A nanobody against a Flavobacterium DUF6150 family protein

The surface this nanobody covers on its target, a DUF6150 family protein from Flavobacterium, is built mostly from strands and loops. It presents tyrosines, phenylalanines and isoleucines alongside positively charged lysines and arginines.

Target sequence: MKKILFTTCFLISFCGYSQEYHIDNTNINSFKVYEVNAPEQADVFVFFVKNKGQINKKYCWFIGKRTATSSPIRYVYFPQQADLKIYRVKIKEQAGYKKGG

Starting nanobody sequence: QVQLVESGGGLVQAGGSLRLSCAASGRGSGIIAMGWYRQAPGKQRELVAAIDGDGTTVYGDFVKGRFTISRGNAKNTVYLQMNSLSVEDTAVYYCAAWALEIPDGDYGFISLKKYWGQGTQVTVSS

Modelled complex:
């Protein structure tokens, strides 16, 4: 009865683990983010890396030019429209932490 | 960098209408929202209206349905239709834009920055 869901999940799963993004403000399907100024307002902490070779765990994000492996992302003005509210950290080990500790 | 140019301000009698326009120009920036603020003499600058890329709007409480913000078609242009104006609406109206900045093309320093126009005077006479 649930076989179709398993196949769909397989086709999507690898895009979610790339942590490699490009900005596309015109794409309705872009992953929507809002960057908060206070850690208690975030869903998750994110560390921005300088190139995709430095991606070594979830929430270590590389944002660059569009490539065959990058996923579309856009910033939104209203936090309620975001798929994820992020707090940018300066220490890679803090990537993935959630508010409230 | 983003440059904002306002137009449409001027003198109008109470009960009248004005339409403000603001066009944004610049390269390499991604404008995600635009809006209007106003500042009357002796008062702090206050939000009049804002609209994002999805068309979602917000208005200051004092607007009370009299003003409507909209975006131009494919251009980075915002309009403010101002109806039922009163002397209390007299102010300098500033266009604002929120844009993504990518310093030296390094996406690791991406940030959201607010830009202001020079302002346009709206004067409502009784």
């Amino acid at each position: 009865m649930k076989k179709i869901l398993f196949t769909t999940c397989f086709l999507i799963s690898f895009c979610g683990y790339s942590q490699e993004y490009h900005i596309d403000n015109t794409n309705i399907n872009s992953f929507k983010v809002y960057e908060v100024n206070a850690p208690e307002q975030a869903d998750v902490f994110v560390f921005f890396v300088k190139n995709k070779g430095q991606i070594n765990k979830k929430y270590c994000w590389f944002i660059g030019k569009r490539t065959a492996t990058s996923s579309p992302i856009r910033y939104v003005y209203f936090p309620q429209q975001a798929d994820l509210k992020i707090y940018r950290v300066k220490i890679k080990e803090q990537a993935g932490y959630k508010k409230g500790g | 960098q983003v440059q904002l140019v306002e137009s449409g301000g001027g003198l109008v009698q109470a009960g009248g209408s004005l339409r403000l326009s603001c066009a944004a120009s610049g390269r390499g920036s991604g404008i995600i929202a635009m809006g209007w603020y106003r500042q009357a003499p002796g008062k702090q600058r206050e939000l009049v209206a804002a609209i994002d890329g999805d068309g979602t709007t917000v208005y200051g409480d004092f607007v009370k349905g009299r003003f409507t913000i909209s975006r131009g078609n494919a251009k980075n242009t915002v309009y403010l239709q101002m109806n039922s104006l009163s002397v209390e609406d007299t102010a300098v109206y500033y266009c604002a834009a929120w844009a993504l900045e990518i310093p030296d093309g390094d996406y690791g320093f991406i940030s959201l920055k607010k830009y202001w126009g020079q302002g346009t005077q709206v004067t409502v006479s009784s």

All structures and binding outcomes here are computational estimates, and none has been measured. Residues are numbered sequentially along each chain, not by an antibody scheme. Each step mutates the reference, the best design so far, and is compared with it.

1. How would D106T change the interaction with the target? It is predicted to weaken it. In the reference, Asp106 of the binder's CDR3 loop forms a salt bridge with target Lys50. Threonine has no charge to offer that lysine, which may explain the loss, though the variant cannot be placed reliably on the target.

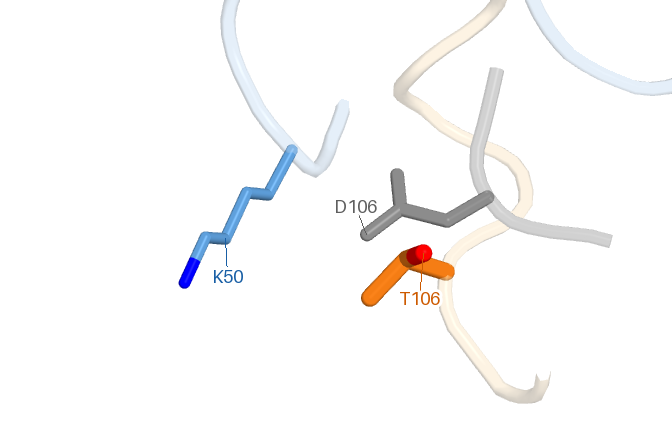
D106T near target Lys50, with the old side chain in gray, the new one in orange and the target residue in blue. Here and below, any dashes link polar atoms that lie close in one sampled model; the text counts only contacts that most of the models share.

2. How does the I32E variant fare against the reference? It fares worse in the prediction. Ile32 in CDR1 rests against target Tyr75 and Val76. The new contacts are uncertain, but a charged glutamate probably suits this nonpolar spot poorly.

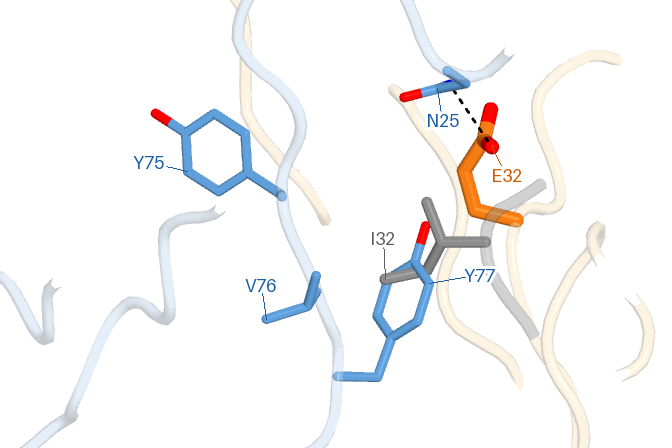
I32E with target Asn25, Tyr75, Val76 and Tyr77.

3. Is the L100F variant a stronger binder than the reference, or a weaker one? A far weaker one, as modelled. Leu100 in CDR3 sits against target Ile23 and Tyr75. Phenylalanine is also hydrophobic, so its larger, rigid ring is the likely problem, although no dependable structure confirms a clash.

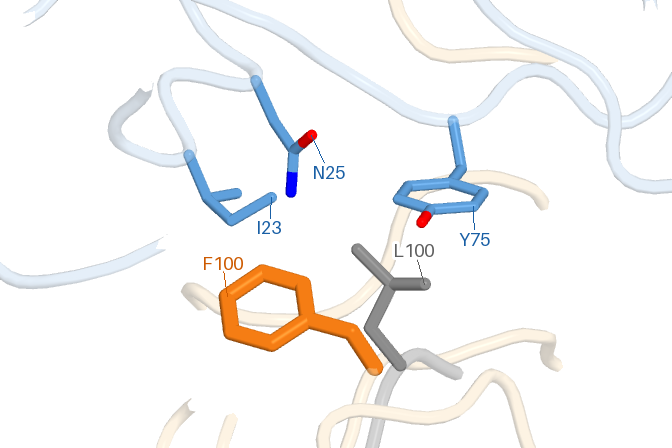
L100F with target Ile23, Asn25 and Tyr75.

4. What happens when the binder carries S29Y and I110L? Predicted binding stays about level, and neither mutation is kept. Position 29 in CDR1 makes no consistent contact before or after. In CDR3, Ile110 meets target Ile23, Phe48 and Tyr75, whereas leucine meets Ile63 and Tyr75. Its backbone hydrogen bond to target Arg88 survives, but the one from binder Gly108 is lost.

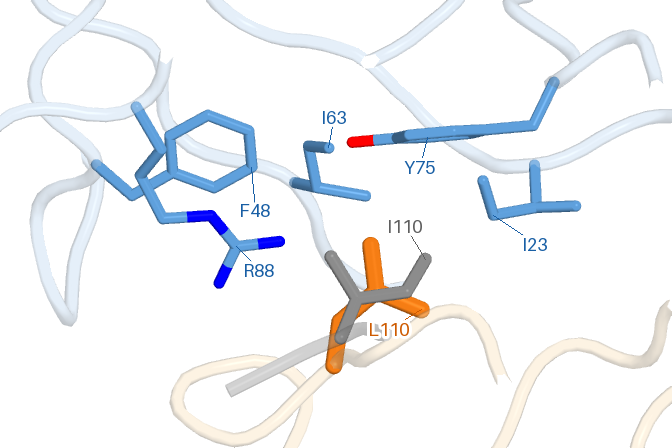
I110L with target Ile23, Phe48, Ile63, Tyr75 and Arg88.

5. How would A33M alter the interaction? It is expected to weaken it. Ala33 in CDR1 lies against target Tyr77. Methionine's placement is unresolved, but a space that suits a methyl group may not hold so long a side chain.

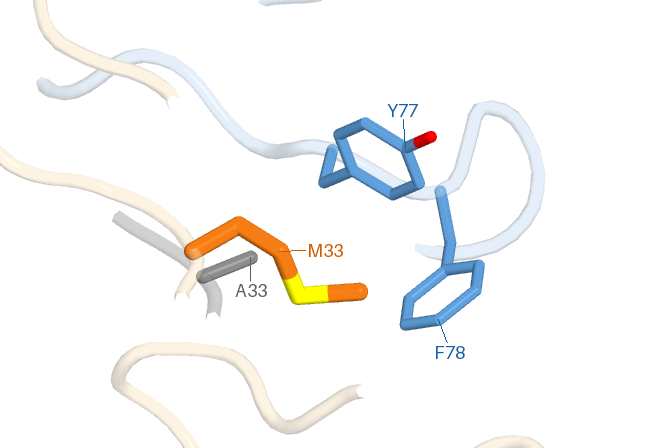
A33M with target Tyr77 and Phe78.

6. How does a variant with Y107L and S111D fare? It is computed to fare worse. In CDR3, Tyr107 covers target Ile23, Ile63 and Gly64, while Ser111 only grazes target Arg88. Losing the ring is a plausible cause, but with two mutations and no trustworthy structure, neither can be singled out.

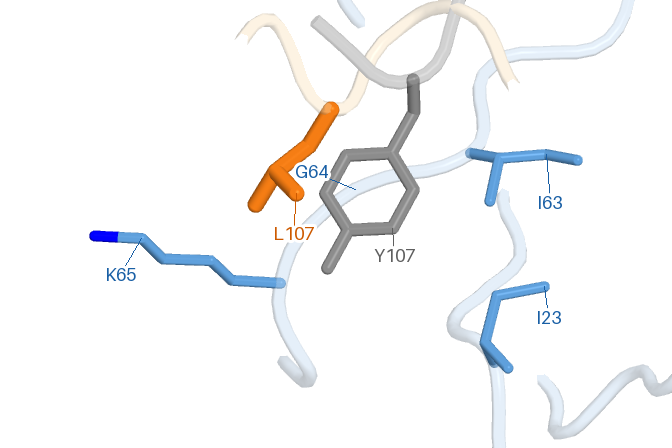
Y107L with target Ile23, Ile63, Gly64 and Lys65.

7. Does Y107E make a stronger binder or a weaker one? A much weaker one, by prediction. Glutamate's contacts cannot be assigned, but it probably gives up the ring's broad contact with target Ile23, Ile63 and Gly64 while bringing a charge to a largely nonpolar patch.

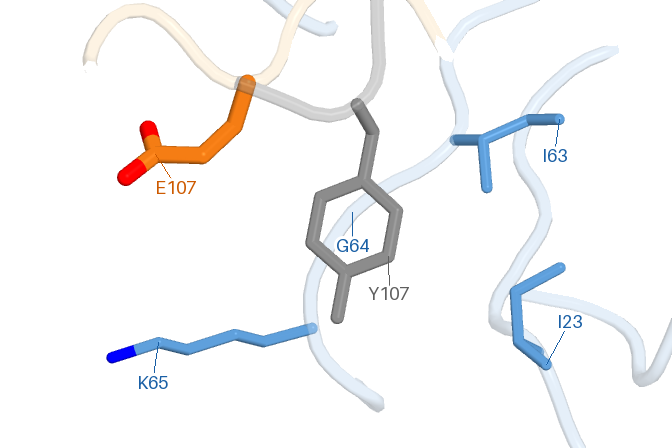
Y107E with target Ile23, Ile63, Gly64 and Lys65.

8. What happens to binding with Y107H? Predicted binding deteriorates, and the bound arrangement is uncertain. Histidine is aromatic, but smaller and more polar than tyrosine. Together, the replacements at binder position 107 suggest that the target's isoleucines prefer a large, mostly hydrophobic ring.

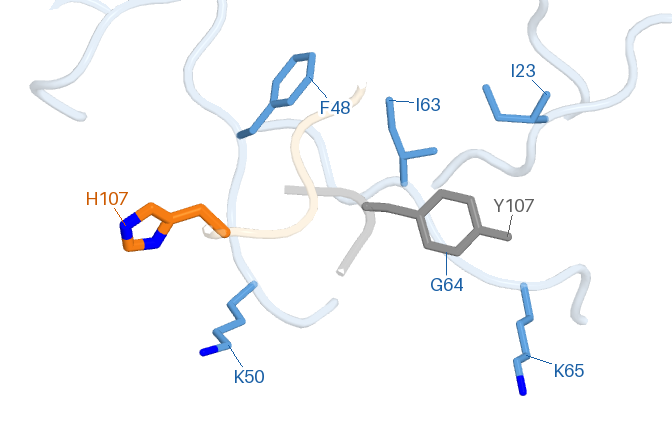
Y107H laid onto the reference's pose, with target Ile23, Phe48, Lys50, Ile63, Gly64 and Lys65.

9. How would S29Y alone change the interaction? It is predicted to strengthen it, and this variant becomes the reference. Binder Ser29 has no stable partner, and tyrosine only brushes target Asn25, so the contacts hardly explain the gain. The result does suggest that I110L cancels a benefit of S29Y in step 4.

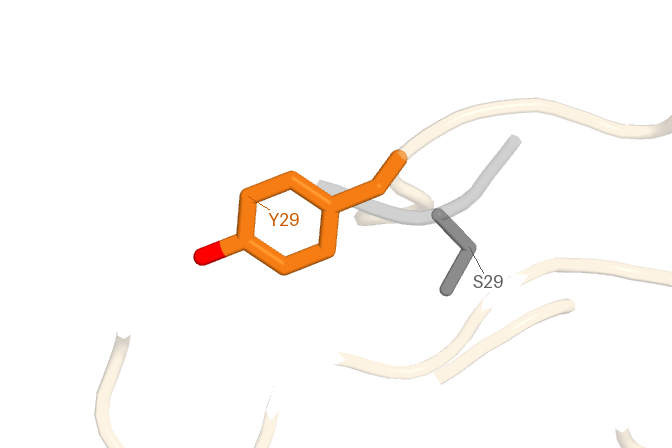
S29Y, with no target residue close enough to be drawn.

10. How does the variant with G30Q and I110D compare with the reference? It fares far worse in the calculation and has no reliable placement. Gly30 in CDR1 only skims target Asn25, whereas binder Ile110 nestles against target Ile23 and Phe48 and makes a backbone hydrogen bond to Arg88. A charge in that hydrophobic site is probably costly, though losing the flexible glycine may also matter.

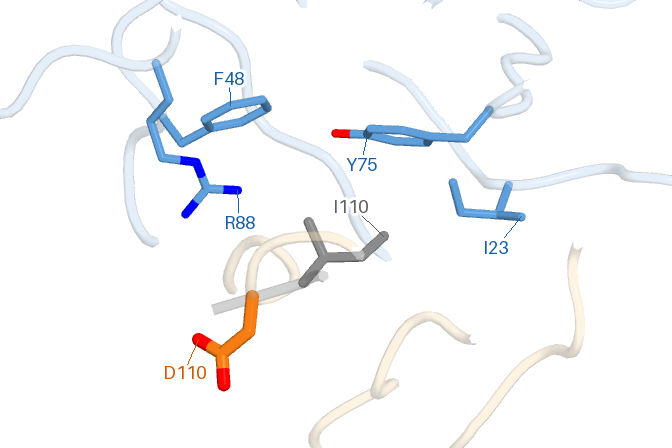
I110D with target Ile23, Phe48, Tyr75 and Arg88.

11. Which better describes the D52I variant, stronger or weaker? Far weaker, as predicted. Asp52 in CDR2 lies against target Phe78, which might seem to welcome a hydrophobic neighbor, so that contact does not explain the result. Isoleucine's position is uncertain; its branched shape may fit badly, or aspartate may help shape the loop.

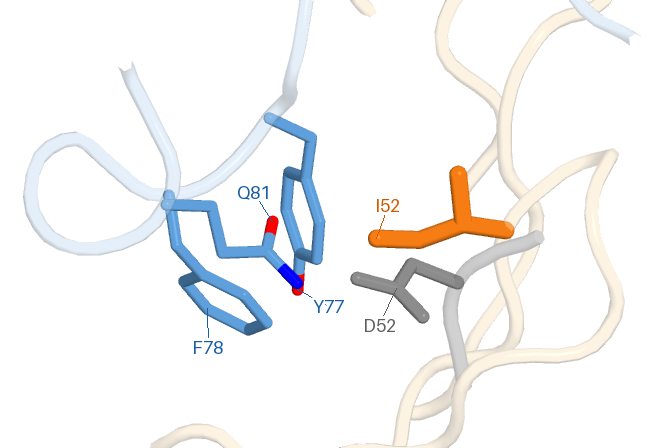
D52I with target Tyr77, Phe78 and Gln81.

12. What happens when the binder carries G108D? Computed binding stays about level, so the reference is unchanged. In CDR3, aspartate keeps glycine's backbone hydrogen bond to target Arg88 and settles against target Lys50, forming a salt bridge. Meanwhile, binder Ile32 loses contact with target Tyr77, which may offset the new pairing.

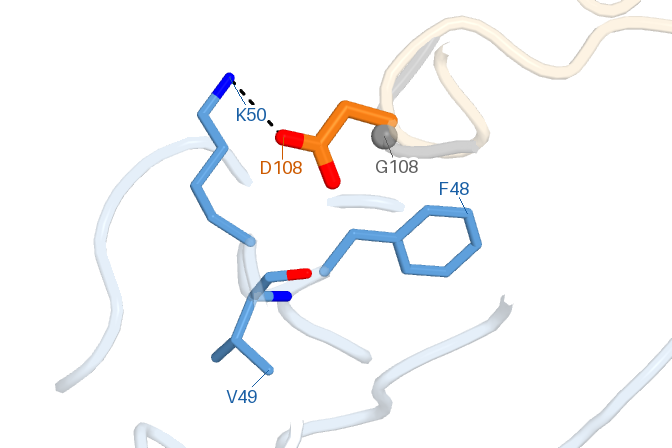
G108D with target Phe48, Val49 and Lys50.

13. How would L100Q affect the interaction? It is predicted to weaken it greatly. Glutamine is near leucine in size but brings a polar amide to the position facing target Ile23 and Tyr75, and no clear bound structure emerges. Taken with L100F, this suggests that the site selects for both shape and hydrophobicity.

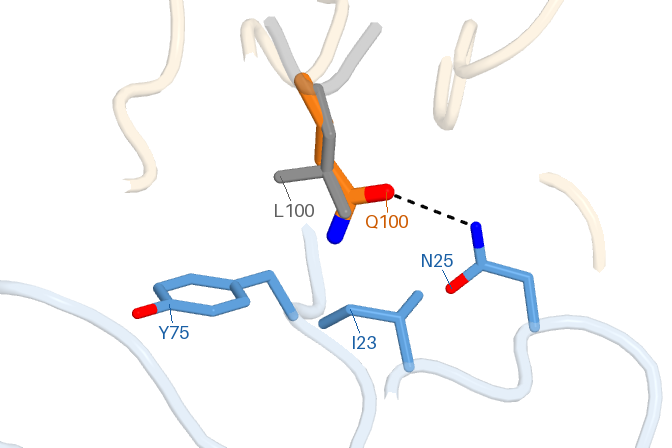
L100Q with target Ile23, Asn25 and Tyr75.

14. How does a variant with Y29V and I32R fare? Far worse, according to the prediction. Binder Tyr29 lightly contacts target Asn25, and binder Ile32 lies along target Tyr75, Val76 and Tyr77. The new contacts are unknown and the mutations cannot be separated, but a dislike of charge at position 32 would fit both this step and I32E.

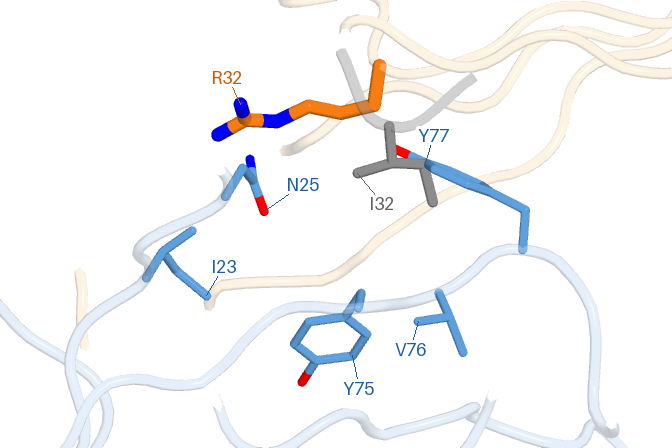
I32R with target Ile23, Asn25, Tyr75, Val76 and Tyr77.

15. Is the W98T variant a stronger binder or a weaker one? A stronger one, as modelled, and it becomes the reference. At this CDR3 position, threonine keeps tryptophan's contact with target Tyr77. Elsewhere, target Tyr75 gains binder Leu112 as a partner and loses binder Ile32. The smaller side chain may let the loops settle more comfortably around the two tyrosines.

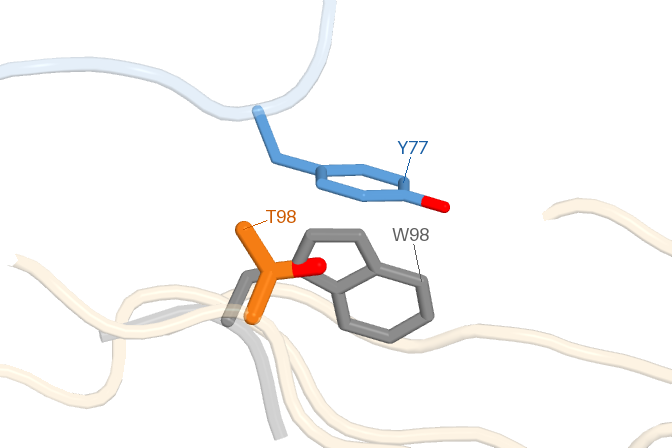
W98T with target Tyr77.

16. What happens to binding with G108D and F109R together? Predicted binding improves, and both mutations are carried forward. Binder Asp108 again leans on target Lys50 in a salt bridge and keeps the backbone hydrogen bond to target Arg88, which binder residue 109 only grazes before and after. Binder Tyr29 gains a backbone hydrogen bond to target Asn25, while binder Tyr107 loses touch with target Ile23. Since G108D alone is neutral on an earlier reference, the gain may come from F109R, from the pair, or from their combination with W98T.

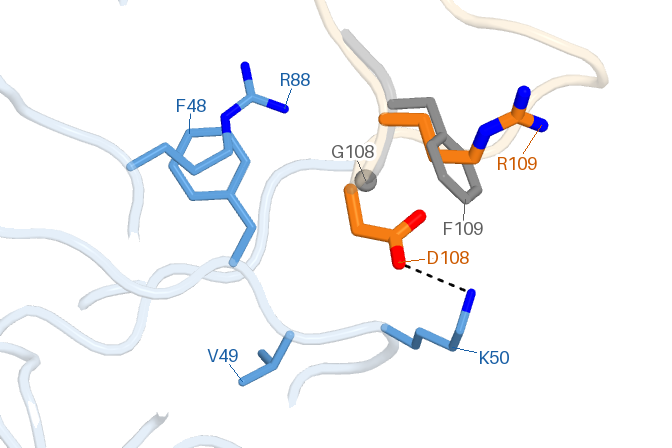
G108D and F109R with target Phe48, Val49, Lys50 and Arg88.

17. How would R109K change the interaction? It is predicted to leave it about the same, so the reference keeps arginine. Both side chains are long and positive, and both make only glancing contact with target Arg88, which probably makes them interchangeable.

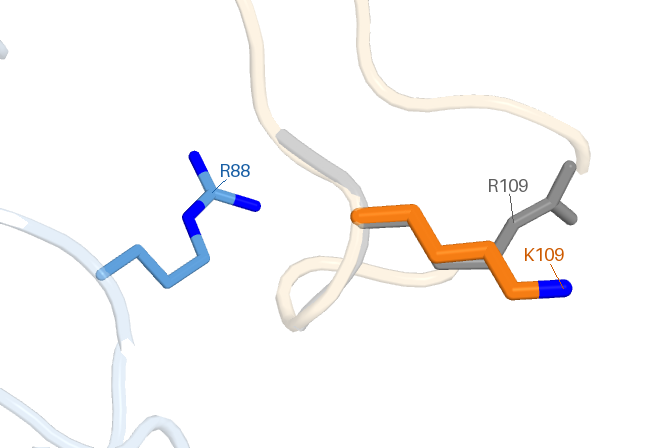
R109K with target Arg88.

The best design overall comes from step 16 and carries S29Y, W98T, G108D and F109R. It is predicted to bind far better than the start, and its interface is modelled with moderate confidence.

Final sequence: QVQLVESGGGLVQAGGSLRLSCAASGRGYGIIAMGWYRQAPGKQRELVAAIDGDGTTVYGDFVKGRFTISRGNAKNTVYLQMNSLSVEDTAVYYCAATALEIPDGDYDRISLKKYWGQGTQVTVSS

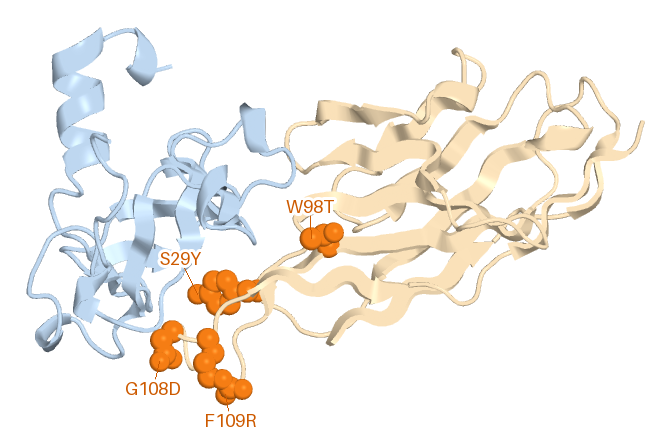
The whole final complex, with the target in pale blue, the binder in pale orange and the side chains that differ from the start as orange spheres.

Against this target, the predictions favor closely fitted hydrophobic side chains. In CDR3, that means leucine at 100 against target Tyr75, tyrosine at 107 over target Ile63 and Gly64, and isoleucine at 110 against target Ile23, Phe48 and Tyr75, with binder Leu112 also reaching that tyrosine. Around target Tyr77, they favor a binder with nonpolar Ile32, small Ala33 and threonine rather than tryptophan at 98. Tyrosine is preferred to serine at binder position 29, near target Ile23 and Asn25, and aspartate to isoleucine at 52, beside target Phe78.

Polar contacts complete the modelled interface. Binder Asp54 pairs with target Arg74, binder Thr56 hydrogen-bonds to target Gln81, and binder positions 108 and 110 make backbone hydrogen bonds to target Arg88. Target Lys50 appears to want an acidic partner, supplied by Asp106 in the starting binder and Asp108 in the final one, where position 109 accepts arginine or lysine. The predictions argue against extra bulk at binder positions 33 and 100, a polar residue at 100, smaller or charged residues at 107, and charge at 32 and probably at 110.